User: The target is a substrate-binding domain-containing protein from Thiomicrorhabdus.

Target sequence: MSSLFALCISAFILCSPVRADDILLLCNLNSASPITLSSQQLKRIYTMKTRVWSDGTPITVFTLQTSDPVHKLFTQKLLKTNIYQLDRIWNRLTFSGQGRPPIILDTEEEMLANLKETPGAIGYLSGEIDSSKDLHPIQIREP

Starting antibody Fv, numbered sequentially along each chain: VH: EVKLLESGPGLVQPSQTLSLTCTVSGFSLNDYFVSWVRQPPGKGLEWIAAISPDGSPVYNSALKSRLSINRDTSKSQVFLKMNSLQTEDTAIYFCTRMLNYSAFDYWGPGTMVTVSS VL: DIQMTQSPPSLSASLGDKVTITCQASQDIDRFLAWYQQKPGKAPRQLIRYPSLRELGTPSRFSGSGSGRDFSFSISNVASEDIASYYCLQVLSGLTFGAGTKLEIK

Backbone model:
């Protein structure tokens, strides 16, 4: 049995495979405690109605493109809202000047990089990440 | 393959109404904004209007009083009307697709509209 | 309404030069700005968004930076295919193009 084969298996196990309906919600906060949000609180963040974390840090909202399947799962499973209704809210912010829309990224690699470098960021991935000092999973409180 | 194609009258007289059609293929009007951008000869770009996936219009505020945008999703067409044309409205008119206001990602070839007496 | 002041209006460069174009917004637009290229007789193409994020297919010699009100766009190692007009676009509140910069090769 070659050690190369065992290394490939170990690497695969450390990067736990994620089903298409498993979405990891993440934030970049300097917090010692786990972050828990209700589905309603998450929706308020993603509709840009809540603009600061409880510690006063401004929230920077990242999203993937509307056409991205990870974004579709995020909106369906976690936000529980219609993807096109969400786009209308964001577009109205832009055209009315009433607020700042989210920052739209093309890939999960871009998402991870921007989450790591942006204090106060929130975003999502279709997988698990290595622990980061400032990048924490957010748990959603069931209704 | 995503395509957008503008069609219009070419030559129009002042005070008349411009009617432009954008025919799209490769995507649904229920999924994307479609926008109009114009460019007067030798000048820069100006955004005019967009229509949202739910059919709601959005207009450039400086032009809003003269504009109407609507669509027919069964024909994959977007329509722009501009009333009270003036010679300053002479431009190439582009139809373009928008992706969450982050980009105009696909453009038609544009159609020239000349407003002349 | 947000005004975008783009400069210079025209620019002449030699092959291999580095050139820089600037845009200033009339108010803070955070990072909500994009850069477009329009080659003669063609429709515009977006090269960069959120001043520094290159679109797929944008060569790495194109770069952008800035936030708030002041933004820059640079082309390193200018090539003949870079002859075009370049426009910034703010996407925070409505949509406003800069007046454009025409790049010529001398």
């Amino acid at each position: 049995m070659s050690s190369l084969f065992a290394l490939c298996i170990s690497a695969f196990i450390l990067c736990s495979p994620v089903r298409a309906d498993d979405i990891l919600l993440l934030c970049n906060l300097n917090s010692a405690s786990p972050i828990t949000l209700s589905s309603q609180q998450l929706k308020r963040i993603y509709t840009m109605k809540t603009r600061v974390w409880s510690d006063g840090t401004p929230i920077t909202v990242f999203t993937l493109q509307t056409s991205d399947p990870v974004h579709k799962l995020f909106t369906q499973k976690l936000l529980k809202t219609n993807i096109y209704q969400l786009d209308r809210i964001w577009n109205r912010l832009t055209f009315s000047g009433q607020g700042r829309p989210p920052i739209i990224l093309d890939t999960e690699e871009e998402m991870l990089a921007n989450l790591k470098e942006t204090p106060g960021a929130i975003g999502y991935l279709s997988g698990e990440i290595d622990s980061s000092k400032d990048l924490h999973p957010i748990q959603i409180r069931e209704p | 393959e995503v395509k957008l194609l503008e069609s219009g009258p070419g030559l129009v007289q002042p005070s008349q109404t411009l009617s432009l059609t954008c025919t799209v293929s490769g995507f649904s009007l229920n999924d994307y904004f479609v926008s109009w951008v114009r460019q007067p000869p030798g000048k820069g770009l100006e955004w005019i209007a967009a229509i949202s996936p739910d059919g709601s219009p959005v207009y450039n505020s400086a032009l809003k009083s003269r504009l109407s945008i609507n669509r027919d999703t069964s024909k994959s067409q977007v329509f722009l009307k501009m009333n009270s044309l003036q010679t300053e409205d002479t431009a190439i008119y582009f139809c373009t697709r928008m992706l969450n206001y982050s980009a105009f990602d696909y453009w038609g070839p544009g159609t020239m509209v000349t407003v002349s007496s | 309404d947000i005004q975008m002041t783009q400069s210079p209006p025209s620019l002449s460069a030699s092959l291999g030069d580095k050139v820089t174009i600037t845009c200033q917004a009339s108010q803070d637009i955070d990072r909500f700005l994009a850069w477009y290229q329009q080659k003669p007789g063609k429709a515009p193409r977006q090269l960069i968004r959120y001043p520094s994020l290159r679109e797929l297919g944008t060569p790495s010699r194109f770069s952008g930076s800035g936030s708030g009100r002041d933004f820059s766009f640079s082309i390193s190692n200018v090539a003949s295919e870079d002859i075009a007009s370049y426009y910034c676009l703010q996407v925070l509140s409505g949509l406003t193009f800069g007046a454009g910069t025409k790049l010529e090769i001398k």

Reply: All structures and changes in binding described here are predictions, not measurements.

User: What comes of light-chain D to Y at position 30 with R to N at position 31?

Reply: The pair is predicted to impair binding. Y30 still lies against target R100 but cannot keep aspartate's salt bridge, and N31 gives up most of arginine's contact with target I103. Either could be responsible.

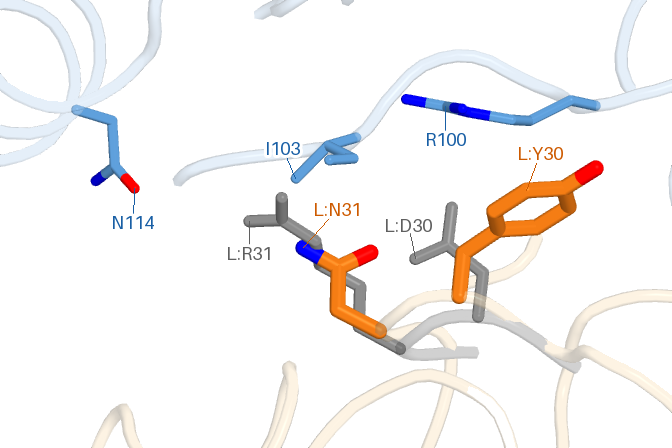
Light-chain D to Y at position 30 and R to N at position 31, with old side chains gray, new ones orange and target R100, I103 and N114 blue. In every panel, a dashed line is a polar contact in that particular model; the description keeps to bonds found in a majority of the models.

User: And light-chain R to H at position 49?

Reply: It brings a large predicted loss. This framework arginine forms a salt bridge with target D106, but the histidine design cannot be placed reliably, so contacts cannot explain the result.

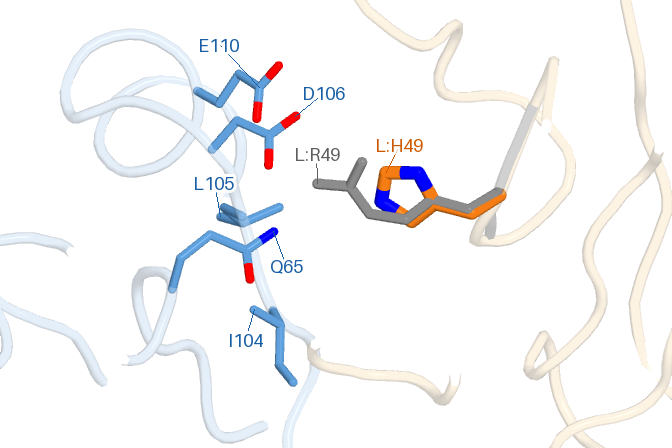
Light-chain R to H at position 49, overlaid on the earlier pose, near target D106 and E110.

User: What about light-chain S to F at position 93?

Reply: The modelled interface improves, making this the best design so far. The CDR-L3 serine only grazes target T94 and G97, whereas phenylalanine rests on G97. Heavy-chain M98 also meets target F95. The added packing seems to outweigh lost polar contacts with target Y84 and R88.

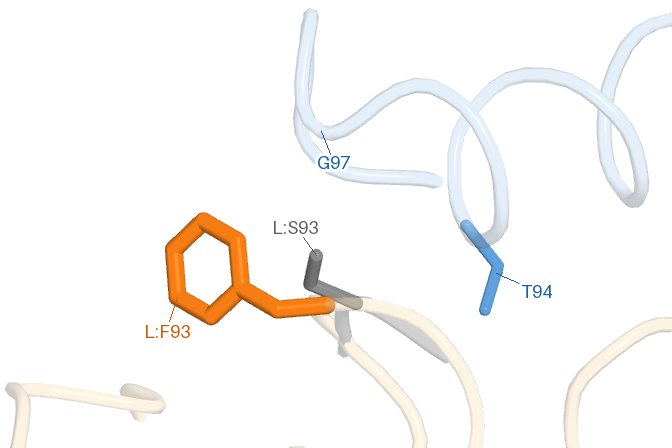
Light-chain S to F at position 93, beside target T94 and G97.

User: Heavy-chain P to R at position 53 with V to Y at position 58?

Reply: This is a predicted gain, and both CDR-H2 substitutions are kept. R53 trades proline's contact with target R88 for packing against target Y84 and a salt bridge to D87. Y58 keeps valine's contact with target F95 and reaches N91 too. Their contributions cannot be separated.

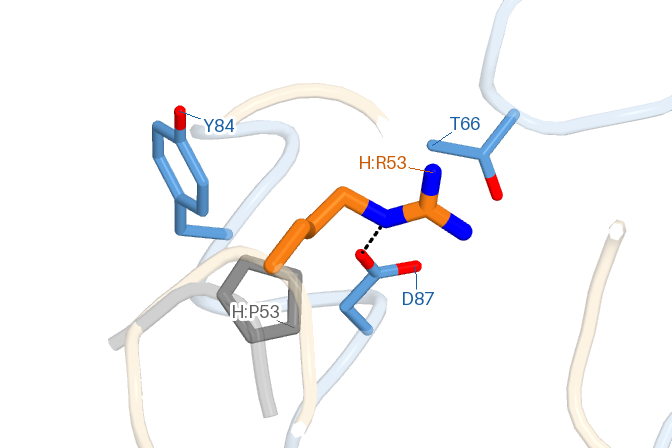
Heavy-chain P to R at position 53, with the old binder overlaid on the new pose, near target Y84 and D87.

User: How does heavy-chain Y to P at position 101 fare with light-chain G to D at position 94?

Reply: The design is predicted to be neutral and is set aside. In CDR-H3, proline retains target T94 and F95 but loses W90, P101, I104 and a hydrogen bond to the P102 backbone. Light-chain D94 preserves glycine's backbone bond to target T94. The contacts do not explain why this costs so little.

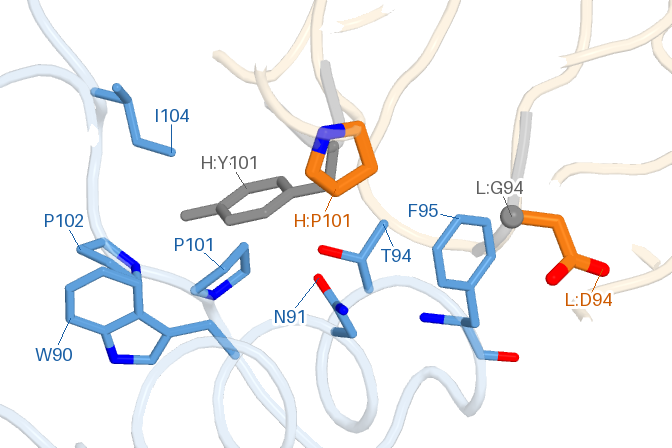
Heavy-chain Y to P at position 101 and light-chain G to D at position 94, around target W90, T94 and F95.

User: Heavy-chain F to Y at position 33 with light-chain D to Q at position 30?

Reply: Predicted binding is essentially unchanged, so neither stays. In CDR-H1, Y33 adds a hydrogen bond to target N91 but leaves F95, while Q30 in CDR-L1 forfeits the salt bridge to target R100. These effects may cancel.

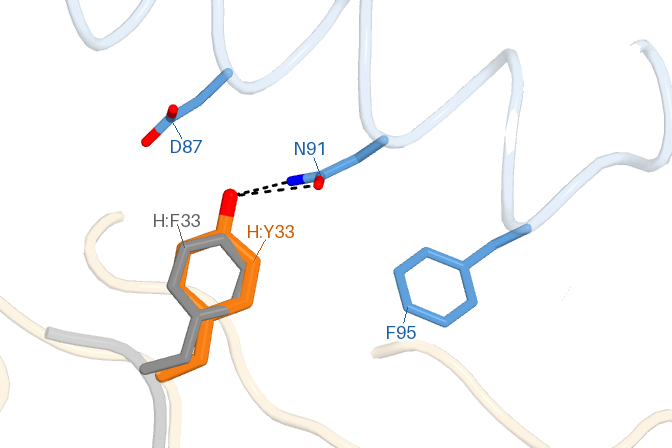
Heavy-chain F to Y at position 33, beside target N91 and F95.

User: What does light-chain R to H at position 49 do in the best design so far?

Reply: It is predicted to diminish binding sharply. Histidine hydrogen-bonds to the target I104 backbone, but arginine's salt bridges to target D106 and E110 disappear. So do the hydrogen bonds from light-chain Y50 to target I104 and heavy-chain N100 to target Q65.

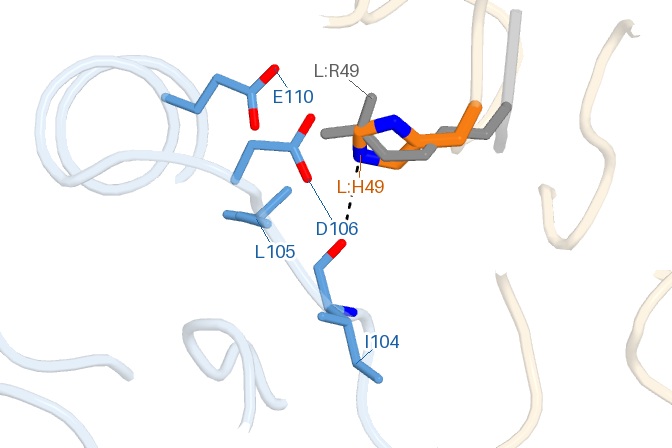
Light-chain R to H at position 49, near target I104, D106 and E110.

User: And light-chain R to N at position 49?

Reply: This is predicted to be neutral, and arginine stays. Asparagine makes no lasting target contact, so losing the salt bridges cannot alone explain histidine's penalty. Perhaps the ring disturbs neighbouring contacts.

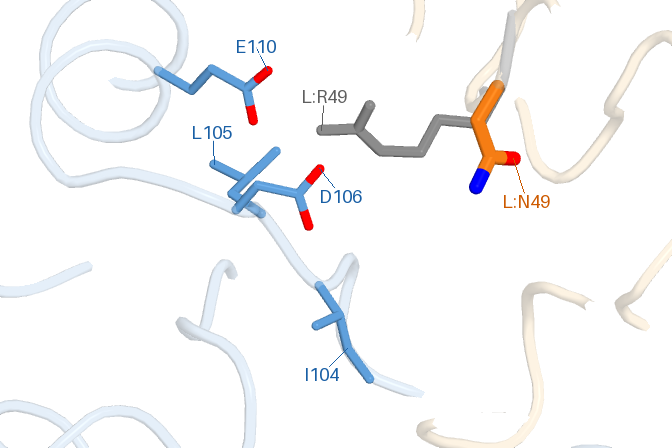
Light-chain R to N at position 49, near target D106 and E110.

User: Light-chain F to H at position 32 with L to F at position 92?

Reply: Together they are predicted to boost binding, and both carry forward. In CDR-L1, H32 still lies against target P101 and I103, and adds a hydrogen bond to the P101 backbone that phenylalanine's ring cannot make. F92 in CDR-L3 meets target R100, as leucine does. Light-chain R31 also gains a hydrogen bond to target N114.

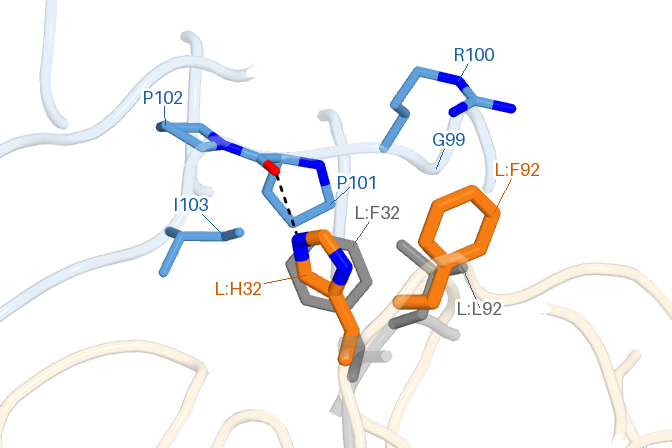
Light-chain F to H at position 32 and L to F at position 92, along target R100, P101 and I103.

User: What about light-chain R to H at position 49 with F to L at position 93?

Reply: The modelled interface deteriorates greatly. H49 loses both salt bridges, and L93 keeps target G99 but not G97. Histidine is the likelier cause, given its effect alone.

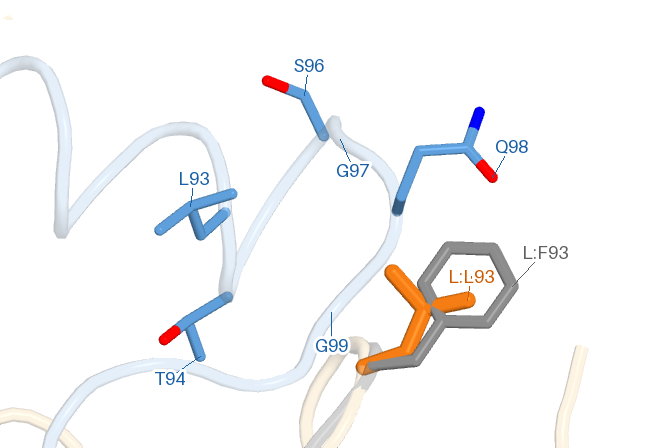
Light-chain F to L at position 93, beside target G97 and G99.

User: Heavy-chain R to Q at position 53 with light-chain H to F at position 32?

Reply: This design is predicted to be strongly deleterious. Uncharged Q53 loses the salt bridge to target D87, and F32 keeps its packing but lacks the hydrogen bond to target P101. One or both polar contacts probably matter.

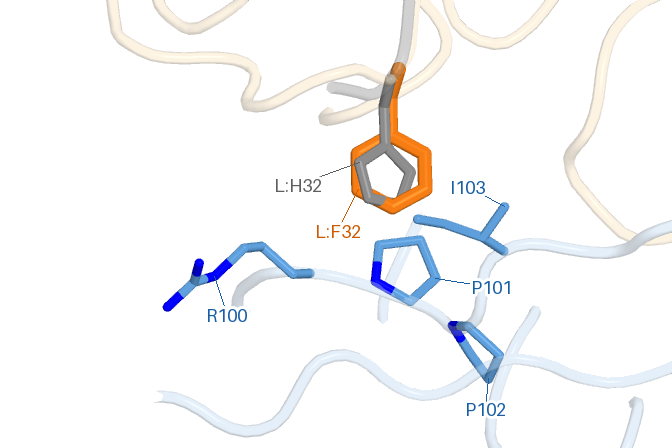
Light-chain H to F at position 32, beside target P101 and I103.

User: How about light-chain F to H at position 93?

Reply: The modelled interface holds level, and phenylalanine remains. Histidine hydrogen-bonds to the backbone of target G97 and G99, where phenylalanine simply packs. Heavy-chain F33 and M98 lose contact with target F95, possibly offsetting that.

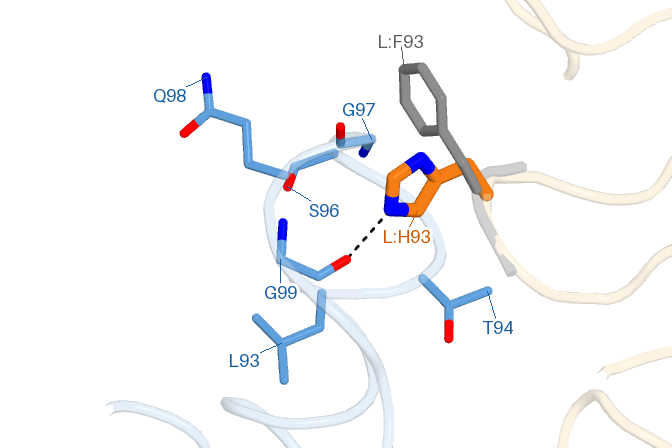
Light-chain F to H at position 93, near target G97 and G99.

User: Heavy-chain Y to N at position 58 with light-chain F to W at position 92?

Reply: The predicted loss is large. Y58 rests on target F95 and F92 on target R100, but the new design has no trustworthy pose. Lost aromatic packing or crowding by tryptophan are only guesses.

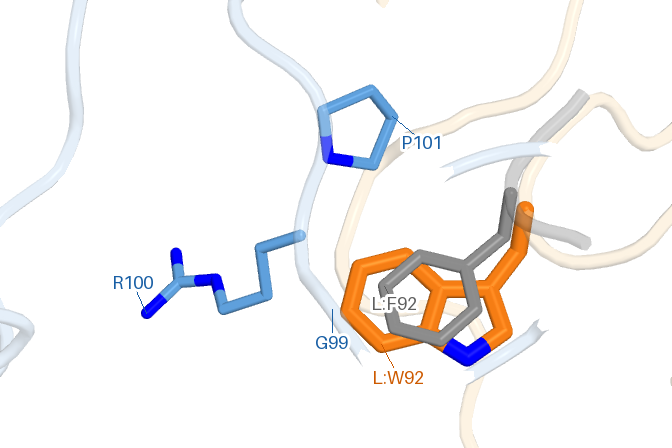
Light-chain F to W at position 92, near target G99, R100 and P101.

User: And light-chain R to S at position 31 with L to D at position 53?

Reply: They are predicted to impair binding severely. Short S31 loses arginine's packing against target I103 and its hydrogen bond to N114. In CDR-L2, D53 loses leucine's faint contact with target L105 and N114. Both designs replacing R31 fare worse, though neither isolates it.

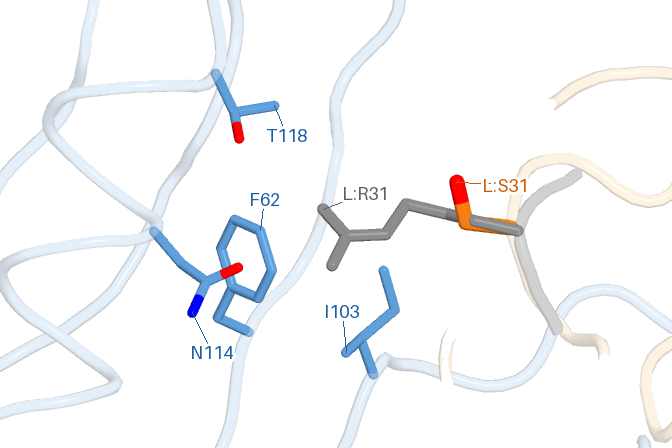
Light-chain R to S at position 31, near target I103 and N114.

User: Light-chain D to E at position 30 with R to K at position 49?

Reply: The pair is predicted to be neutral and is not adopted. Lysine preserves both of arginine's salt bridges. The longer E30 forms one with target R100, which D30 no longer holds steadily, without evident benefit.

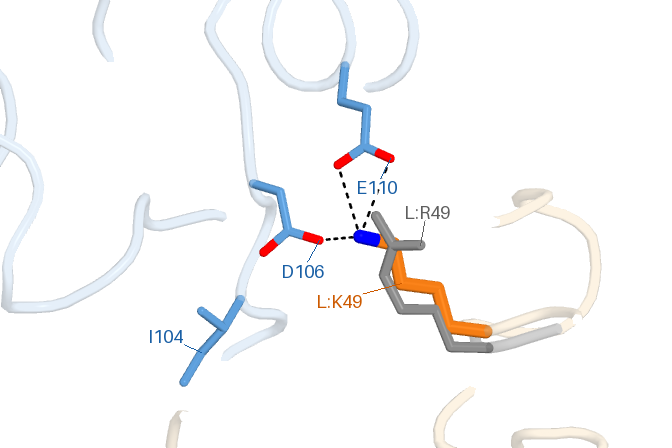
Light-chain R to K at position 49, near target D106 and E110.

User: What follows from heavy-chain S to D at position 56 with light-chain F to A at position 93?

Reply: They are predicted to improve binding, giving a new best design so far. In CDR-H2, D56 forms a salt bridge with target R92, where serine has no stable contact. Small A93 keeps target G97 but releases G99. The backbones of heavy-chain Y101 and light-chain V91 gain hydrogen bonds to target N91 and T94 respectively, suggesting a closer fit. Neither substitution can take sole credit.

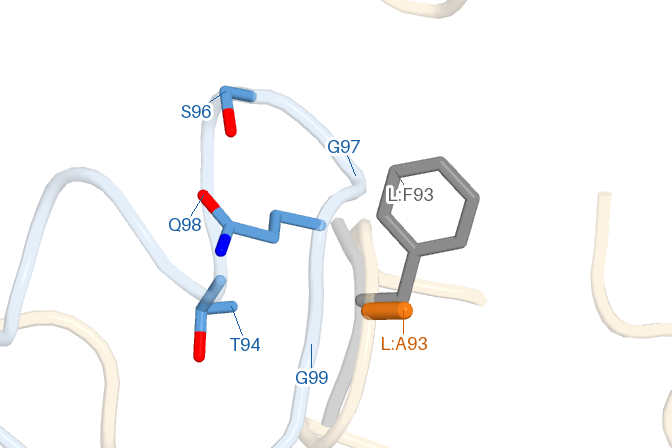
Light-chain F to A at position 93, beside target T94, G97 and G99.

User: Light-chain V to E at position 91 with L to I at position 95?

Reply: That is a predicted loss. In CDR-L3, E91 loses valine's backbone hydrogen bond to target T94, while I95 keeps leucine's contact with target F95. Heavy-chain Y101 also loses its bond to target N91. A charge may fit poorly here, though isoleucine could contribute.

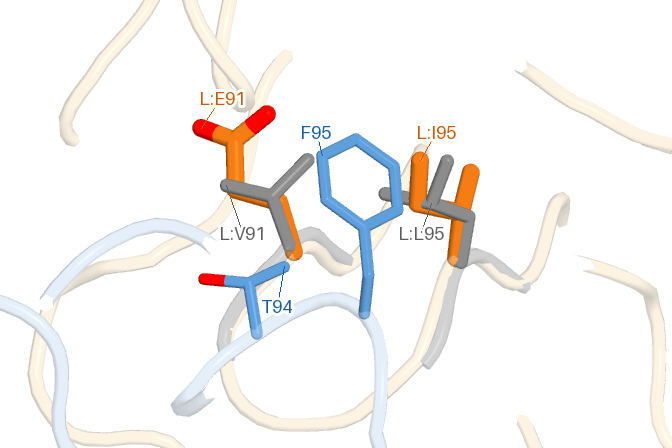
Light-chain V to E at position 91 and L to I at position 95, beside target T94 and F95.

User: Which design is best overall, and what does this target want?

Reply: The best, a large predicted gain over the start, carries the new heavy-chain R53, D56 and Y58 and light-chain H32, F92 and A93.

Final design: VH: EVKLLESGPGLVQPSQTLSLTCTVSGFSLNDYFVSWVRQPPGKGLEWIAAISRDGDPYYNSALKSRLSINRDTSKSQVFLKMNSLQTEDTAIYFCTRMLNYSAFDYWGPGTMVTVSS VL: DIQMTQSPPSLSASLGDKVTITCQASQDIDRHLAWYQQKPGKAPRQLIRYPSLRELGTPSRFSGSGSGRDFSFSISNVASEDIASYYCLQVFAGLTFGAGTKLEIK

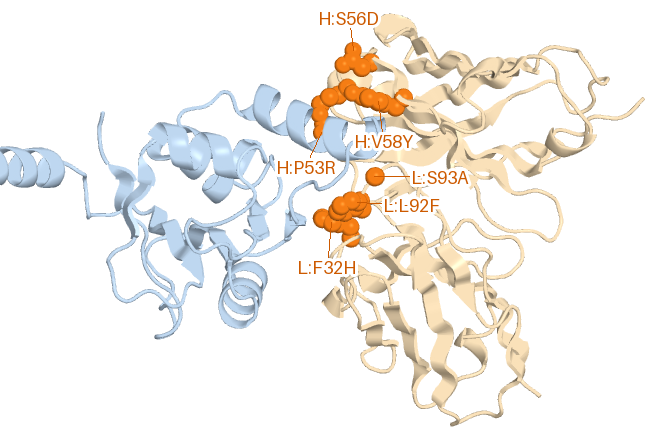
The whole final complex, with the target pale blue, the binder pale orange and side chains that differ from the start as orange spheres.

The predictions favor complementary charges along the target helix, with heavy-chain R53, D54 and D56 facing target D87, R88 and R92. They also favor aromatic and hydrophobic cover for target F95, from heavy-chain F33, W47, Y58, M98 and Y101 and light-chain L95.

Along target R100 to I104, the preferred design combines ring packing with hydrogen bonds to the backbone, through light-chain H32, Y50 and F92, while the long light-chain R31 reaches target I103 and N114. Light-chain position 93 accommodates phenylalanine, histidine or alanine, and position 49 arginine, lysine or asparagine.

The clearest thing to avoid is histidine at light-chain position 49. Evidence from paired substitutions also cautions against shortening light-chain R31, replacing heavy-chain R53 or Y58 or light-chain H32, and introducing light-chain E91 or W92.